Interviewer: A tryptophan sits among aromatic neighbours on the strands of Imm1, an immunity protein from Pirellulaceae, and a nanobody is modelled against that patch.

The target sequence: MLKLQSIQDFHDVSDASELAGLLERLIAPDGTGAFWLHRDGECELALFLNGRRAAVYRSTDGSWSSTPHASDDDCEQFRLENGQIDDFPLSQCVPTADGIAAFLATARTGQLSGNIAWD

The starting nanobody, numbered sequentially along its chain: QVQLQESGGGLVQAGGSLRLSCAASGGKGSIRTMAWFRQAPGKAREFAAGIITFLGKTDYEDSVKGRFTISRDNAKNTMYLQMNSLKPEDTAVYYCAADRKKNPGPIGDEDYYDYWGKGTQVTVSS

A model of the two together, with the target as the first chain:
């Protein structure tokens, strides 16, 4: 039912409570990672980490993590699958710990987390 | 100021293969959605294949499923269309299209895309 996709692999998850421990093991020592949470074969939530910031996306409604008033033009780079690097603007990035917490809380409750702004 | 350049078109016999490339340059930020459209002589331009980059999610027009594969380069902002088992009906000018809106839109709708290449001719002979 639930699967967490990392850059290299898929991981079966029996429920969302397992995600925190799994992320702790899968995030690289330099704080980087990319993760897609799948429910019944469909991606519903994504977390991107570049060691400086995080970005979070919920695909079911198109919501992104948000830092209001941050630049839409200045970007941070994130490494995704197959070594692909994508840029996300600072306005879509949040502090790393806040992004991880937002991903976990949203996965657990099914509702956008309250610890960050969403856009 | 995203600029898209297609390459790899040409003449091939039915049953053959071609790989098209679309190199993206210019502009700020990542391209979020990329697609290939094609236009046969005297026909409207139609969607062939597309990819949502940050999800790795692909979509295909029914007549090309299983024969065409869209992908991205690890090292460059380049999209590929691998076309196998080509048929005369695949003869068309193939256009690369791209979009940078933060959220994916209707991938098969040509009005969704802001940036277009000039096209590359693919001709499949009997």
């Amino acid at each position: 039912m639930l699967k967490l996709q990392s850059i290299q692999d898929f991981h079966d998850v029996s429920d969302a409570s397992e995600l925190a421990g799994l992320l702790e093991r899968l995030i690289a020592p330099d704080g980087t990672g990319a993760f897609w949470l799948h429910r019944d074969g469909e991606c519903e939530l994504a977390l991107f980490l570049n060691g400086r910031r995080a970005a979070v996306y919920r695909s079911t409604d198109g919501s992104w993590s948000s830092t209001p008033h941050a630049s839409d033009d200045d970007c941070e780079q994130f490494r995704l699958e197959n070594g692909q690097i994508d840029d996300f603007p600072l306005s879509q990035c949040v502090p790393t710990a806040d992004g991880i917490a937002a991903f976990l809380a949203t996965a657990r409750t099914g509702q956008l987390s309250g610890n960050i702004a969403w856009d | 100021q995203v600029q898209l350049q297609e390459s790899g078109g040409g003449l091939v016999q039915a049953g053959g293969s071609l790989r098209l490339s679309c190199a993206a340059s210019g502009g700020k930020g990542s391209i979020r959605t990329m697609a290939w459209f094609r236009q046969a002589p005297g026909k409207a331009r139609e969607f062939a294949a597309g990819i949502i980059t940050f999800l790795g999610k692909t979509d295909y027009e029914d007549s090309v499923k299983g024969r065409f594969t869209i992908s991205r380069d690890n090292a460059k902002n380049t999209m590929y269309l691998q076309m196998n088992s080509l048929k005369p009906e695949d003869t068309a000018v193939y256009y690369c299209a791209a979009d940078r809106k933060k959220n994916p839109g209707p991938i098969g709708d040509e009005d969704y895309y802001d940036y277009w290449g000039k096209g590359t001719q693919v001709t499949v002979s009997s």

What is the evidence here?

Designer: Every structure and outcome comes from a prediction model, and no binding has been measured. Each variant is built on and compared with the reference, the best design so far. Mutations are always in the binder.

Interviewer: What does L55M+K102S+N103R+E110D do?

Designer: It is predicted to be harmful. In the reference, CDR2's L55 rests against target Y57, while CDR3's K102 and N103 hydrogen-bond to target W64. Serine cannot keep K102's salt bridge to target D119, which may matter, but the variant has no reliable placement to inspect.

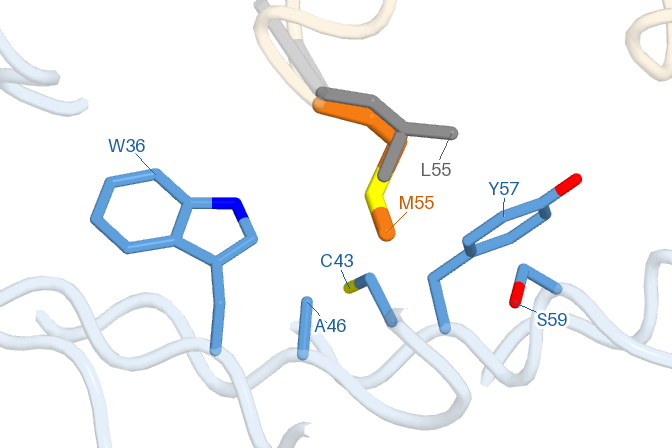
L55M is shown near target W36 and Y57, with the old side chain gray, the new one orange and target residues blue. These views use one predicted model apiece and draw its polar contacts as dashes; the text follows the consensus of the predictions, so the two can differ.

Interviewer: And F54I+P104I?

Designer: Predicted affinity decreases sharply. Binder F54 nestles among target F48, Y57, W64 and F88, whereas binder P104 only grazes Y57. Isoleucine probably fills that aromatic cluster poorly, though the new contacts are uncertain and neither mutation is isolated.

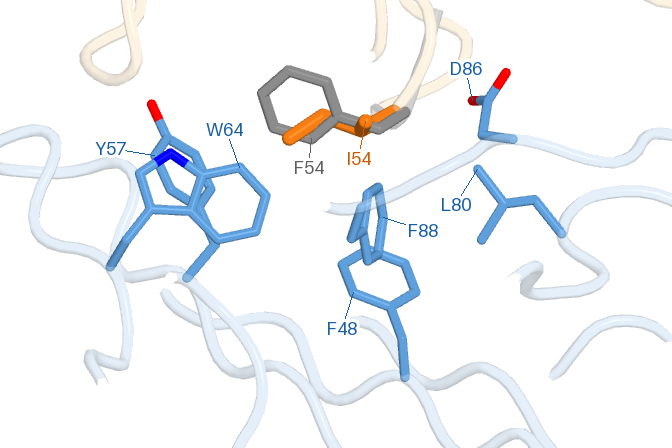
F54I is shown among target F48, Y57, W64 and F88.

Interviewer: What about G56N+P106A?

Designer: It is predicted to be harmless, with no real gain, so the reference stays. Binder N56 hydrogen-bonds to target E81, which glycine only brushes, while position 106 remains out of steady contact.

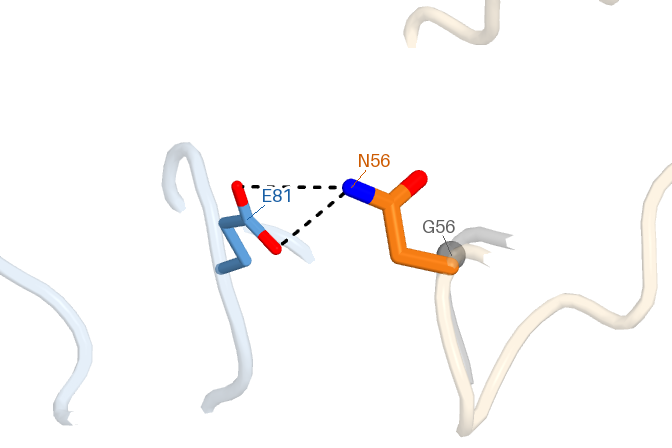
G56N is shown beside target E81.

Interviewer: How does R32K+F54Y fare?

Designer: It is predicted to be severely damaging, and its placement is unresolved. CDR1's R32 lies against target F88 and hydrogen-bonds to target Q92. Lysine lacks arginine's flat guanidinium group, and tyrosine brings a hydroxyl into the aromatic cluster; either could spoil the fit.

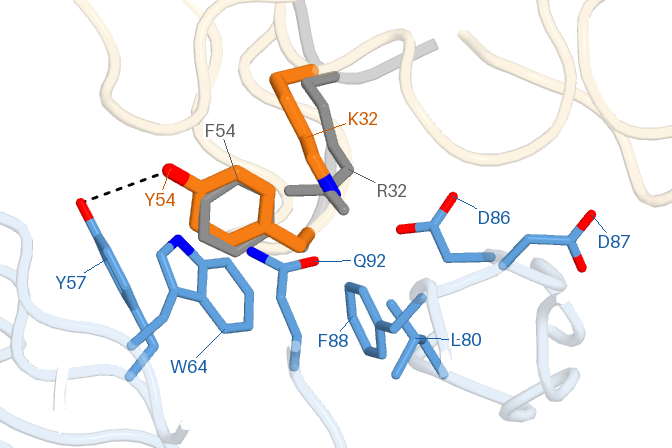
F54Y and R32K are shown with target Y57, W64, F88 and Q92.

Interviewer: And R32Y+T53S+L55G+G56N?

Designer: That is far inferior by the score, with no dependable docking. Glycine removes the side chain that meets target Y57, and tyrosine replaces the arginine bonded to target Q92. Both are plausible costs, but four simultaneous mutations obscure the cause.

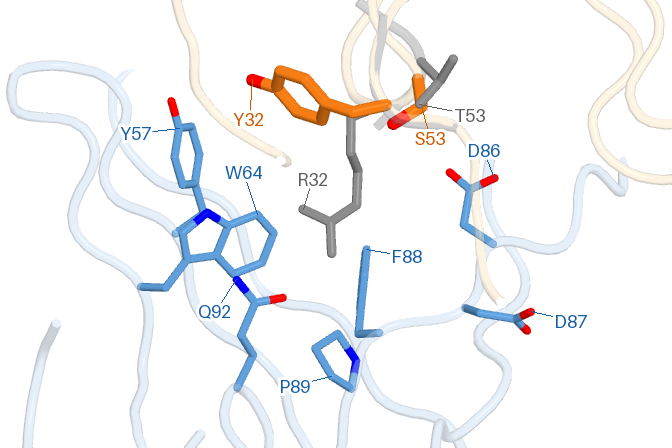
R32Y and T53S, overlaid on the reference pose, are shown near target D86, F88 and Q92.

Interviewer: What happens with G29N+F54Y+L55A+G56S?

Designer: It is predicted to diminish binding greatly. The model cannot settle on an arrangement, but the added hydroxyl at binder position 54 and the shorter side chain at 55 may both disturb packing around target Y57.

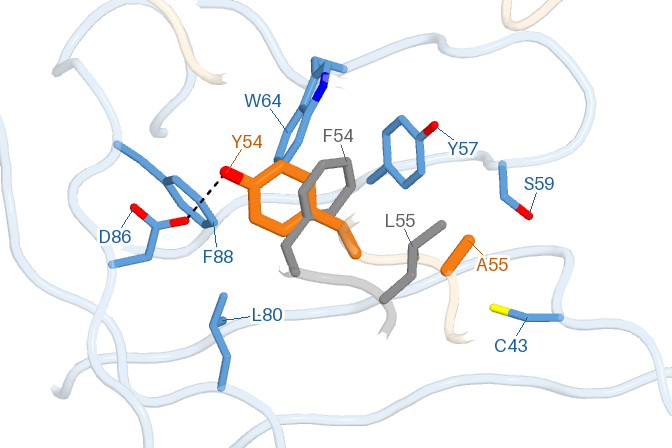
F54Y and L55A are shown near target Y57, W64 and F88.

Interviewer: What of R32F+L55W?

Designer: This pair is predicted to be very harmful, and its contacts are unclear. Phenylalanine cannot reproduce arginine's hydrogen bond to target Q92, and tryptophan may crowd leucine's place beside target Y57. An aromatic site need not welcome more rings.

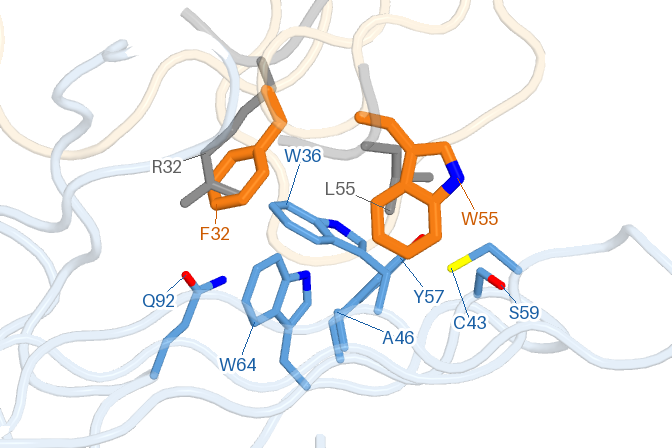
L55W and R32F are shown with target W36, Y57, W64 and Q92.

Interviewer: And S30N+L55N?

Designer: Predicted affinity decreases steeply, leaving no trustworthy complex. In the reference, binder S30 hydrogen-bonds to the backbone of target D87. Asparagine might disturb that, while at 55 it puts a polar amide where leucine offers target Y57 a hydrophobic surface.

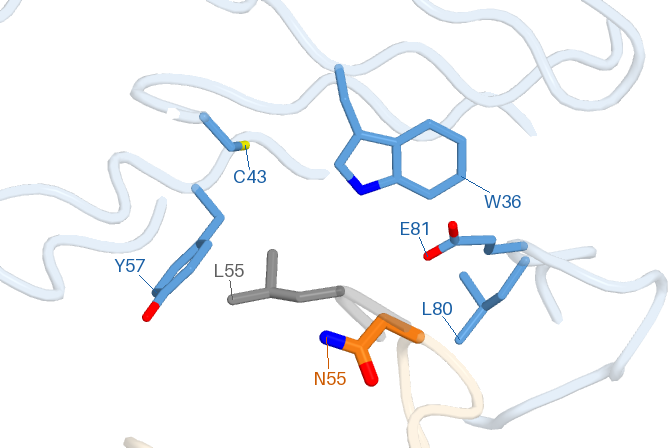
L55N is shown near target W36, Y57 and L80.

Interviewer: How about K28N+T53R+F54V+K102N?

Designer: It is predicted to be highly damaging. The new geometry is uncertain, but the mutations remove both the ring in the aromatic cluster and the charge paired with target D119, two likely costs.

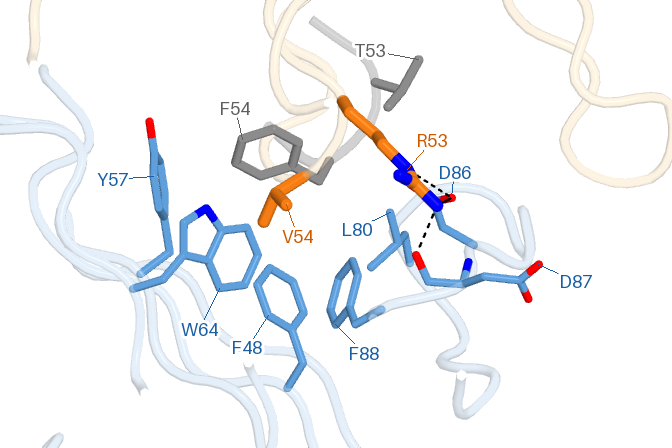
F54V and T53R are shown with target F48, Y57, W64 and D86.

Interviewer: What does G29L+N103Y do?

Designer: It is predicted to be tolerated, about level with the reference, and is not kept. Binder L29 reaches target P89. Binder Y103 trades asparagine's hydrogen bonds to target G62 and W64 for bonds to D119, perhaps an even exchange.

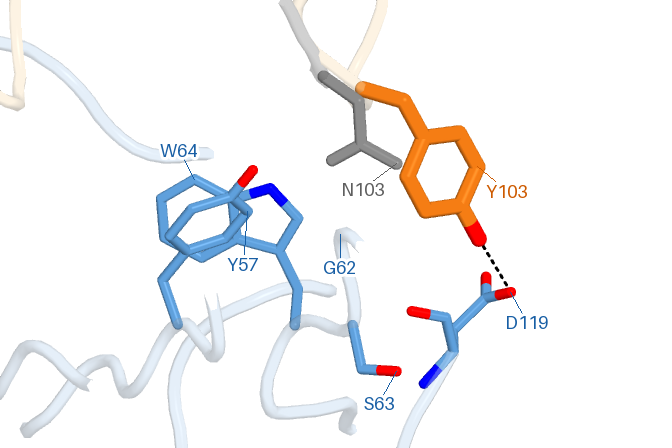
N103Y is shown near target G62, W64 and D119.

Interviewer: And F54Y+L55Q?

Designer: By the score it is far inferior, without a credible placement. Both mutations add polarity against the target's aromatic patch. Every variant containing F54Y fares badly, although it never appears alone.

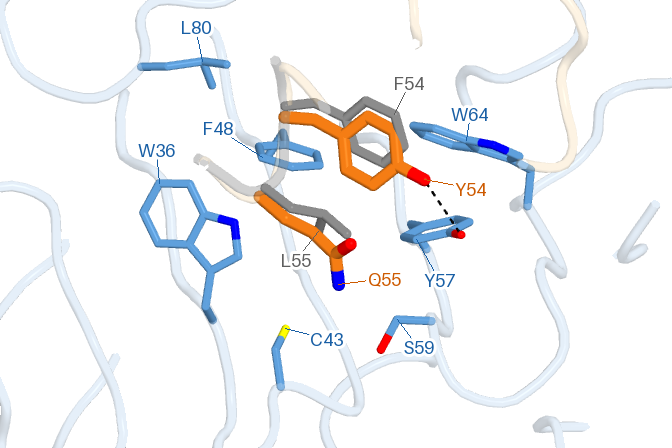
F54Y and L55Q are shown among target W36, F48, Y57 and W64.

Interviewer: What about S30D+N103R?

Designer: Predicted affinity is essentially unchanged, and the reference stays. Binder R103 forms a salt bridge with target D119, but binder D30 loses serine's hydrogen bond to target D87. These changes, along with packing shifts elsewhere, may cancel.

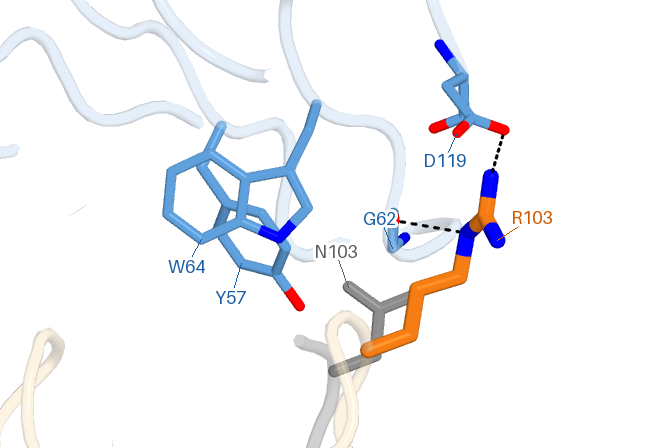
N103R is shown with target G62, W64 and D119.

Interviewer: How does K28V+P104L fare?

Designer: It is predicted to be helpful and becomes the reference. Binder V28 loses lysine's faint contact with target D73, and L104 grazes target Y57 as proline does. Elsewhere, binder G29 gains a backbone-to-backbone hydrogen bond with target D87, binder N74 meets target Q84, and binder K102 pairs with target D72. Binder S30 and N103 lose their bonds to the target backbone. The benefit may come from the loops resettling.

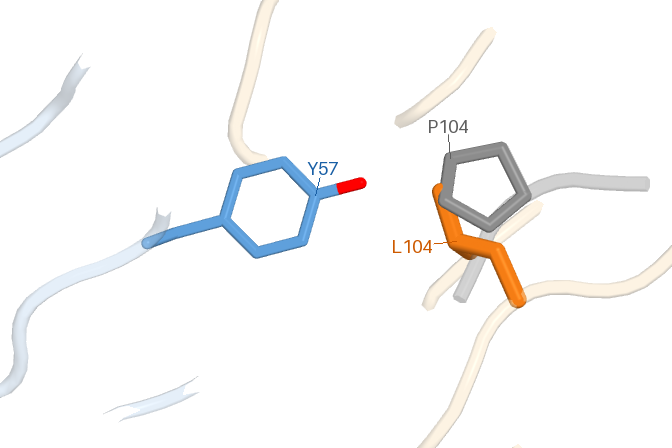
P104L is shown beside target Y57.

Interviewer: And S30T+D99S+L104P+G105S?

Designer: Predicted affinity increases, so this is the new reference, with proline restored at 104. The mutated residues touch the target lightly or not at all, before and after. Binder R32 moves its hydrogen bond from target Q92 to the D87 backbone, while binder K102 settles against target W64 and releases target D72 and its bond to Q92. The effect seems indirect, and no single mutation can be credited.

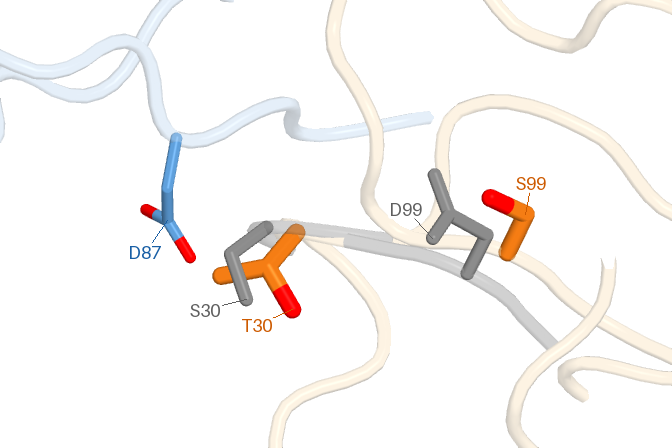
S30T and D99S are shown with target D87.

Interviewer: What happens with D109S+Y112L?

Designer: It is predicted to boost binding and is carried forward. Neither CDR3 position has a lasting target contact before or after, so contacts do not explain the gain.

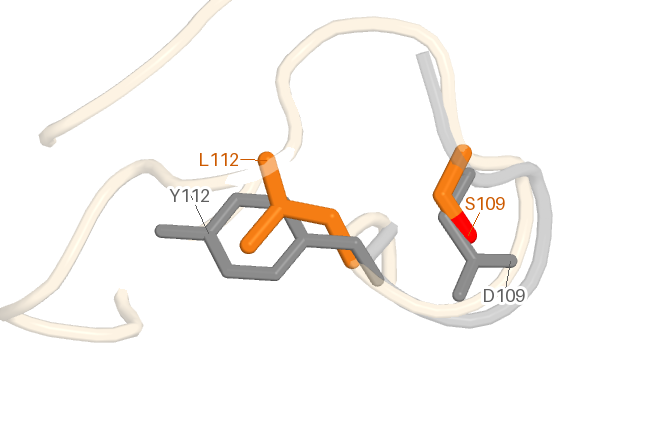
D109S and Y112L are shown, with no target residue near enough to draw.

Interviewer: What of G29I+T30S+R32Y+L55W?

Designer: It is predicted to be very harmful, with no reliable docking. In the reference, binder G29 and R32 both hold the backbone of target D87. Replacing them could disrupt that grip, and tryptophan may be too bulky beside target Y57.

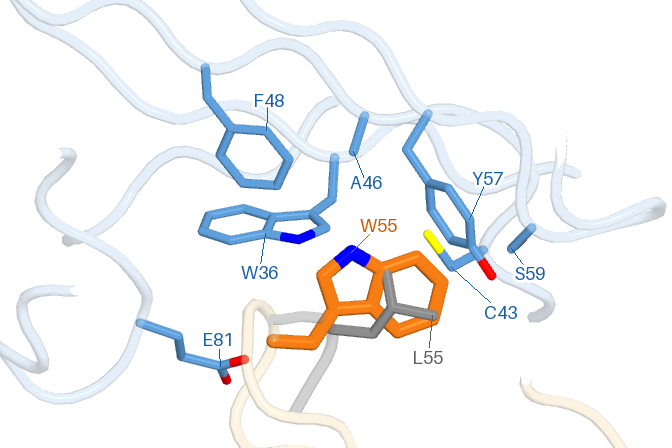
L55W is shown near target W36, F48 and Y57.

Interviewer: And G29S+N103Y?

Designer: Predicted affinity decreases greatly, and the new contacts are unresolved. Binder N103 now only skims target Y57, D61 and G62. The tolerated G29L+N103Y comes from a reference lacking G29's backbone bond to target D87, so glycine may matter more now, or tyrosine may no longer fit.

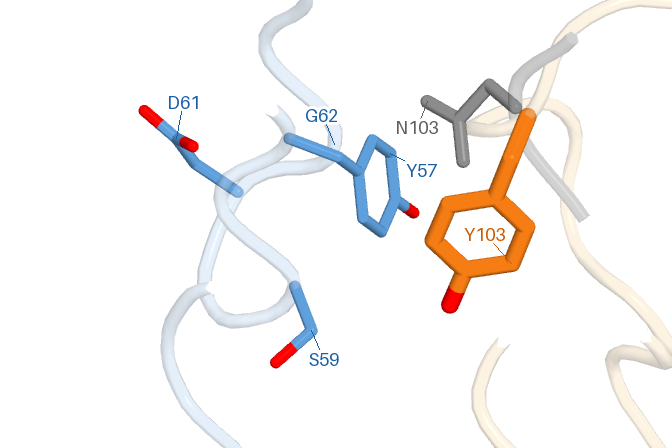
N103Y is shown near target Y57, D61 and G62.

Interviewer: Which design is best overall?

Designer: The one carrying K28V+S30T+D99S+G105S+D109S+Y112L. It is far superior to the start by the score, and its interface is confidently predicted.

Its sequence: QVQLQESGGGLVQAGGSLRLSCAASGGVGTIRTMAWFRQAPGKAREFAAGIITFLGKTDYEDSVKGRFTISRDNAKNTMYLQMNSLKPEDTAVYYCAASRKKNPSPIGSEDLYDYWGKGTQVTVSS

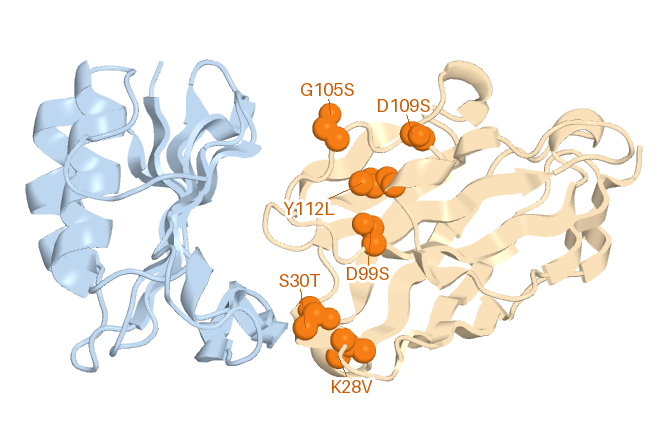
The final complex is shown with the target pale blue, the binder pale orange and side chains that differ from the start as orange spheres.

Interviewer: So what does this target want from a binder?

Designer: The predictions favor a hydrophobic CDR2 centre: phenylalanine at 54 against target F48, Y57 and W64, and leucine at 55 against Y57. Around it they favor glycine at 29 and arginine at 32 holding the target D87 backbone, and lysine at 102 spanning target W64 and D119. Binder K57 pairs with target E42, while binder T53 and framework R72 and N74 hydrogen-bond to target Q84.

Avoid replacing binder R32, F54, L55 or K102, even conservatively: every variant doing so is predicted to be harmful, though always alongside other mutations. Extra polar contacts at 56 or 103 bring no evident gain. The predictions favor keeping the central side chains and varying loop positions that make little contact with the target.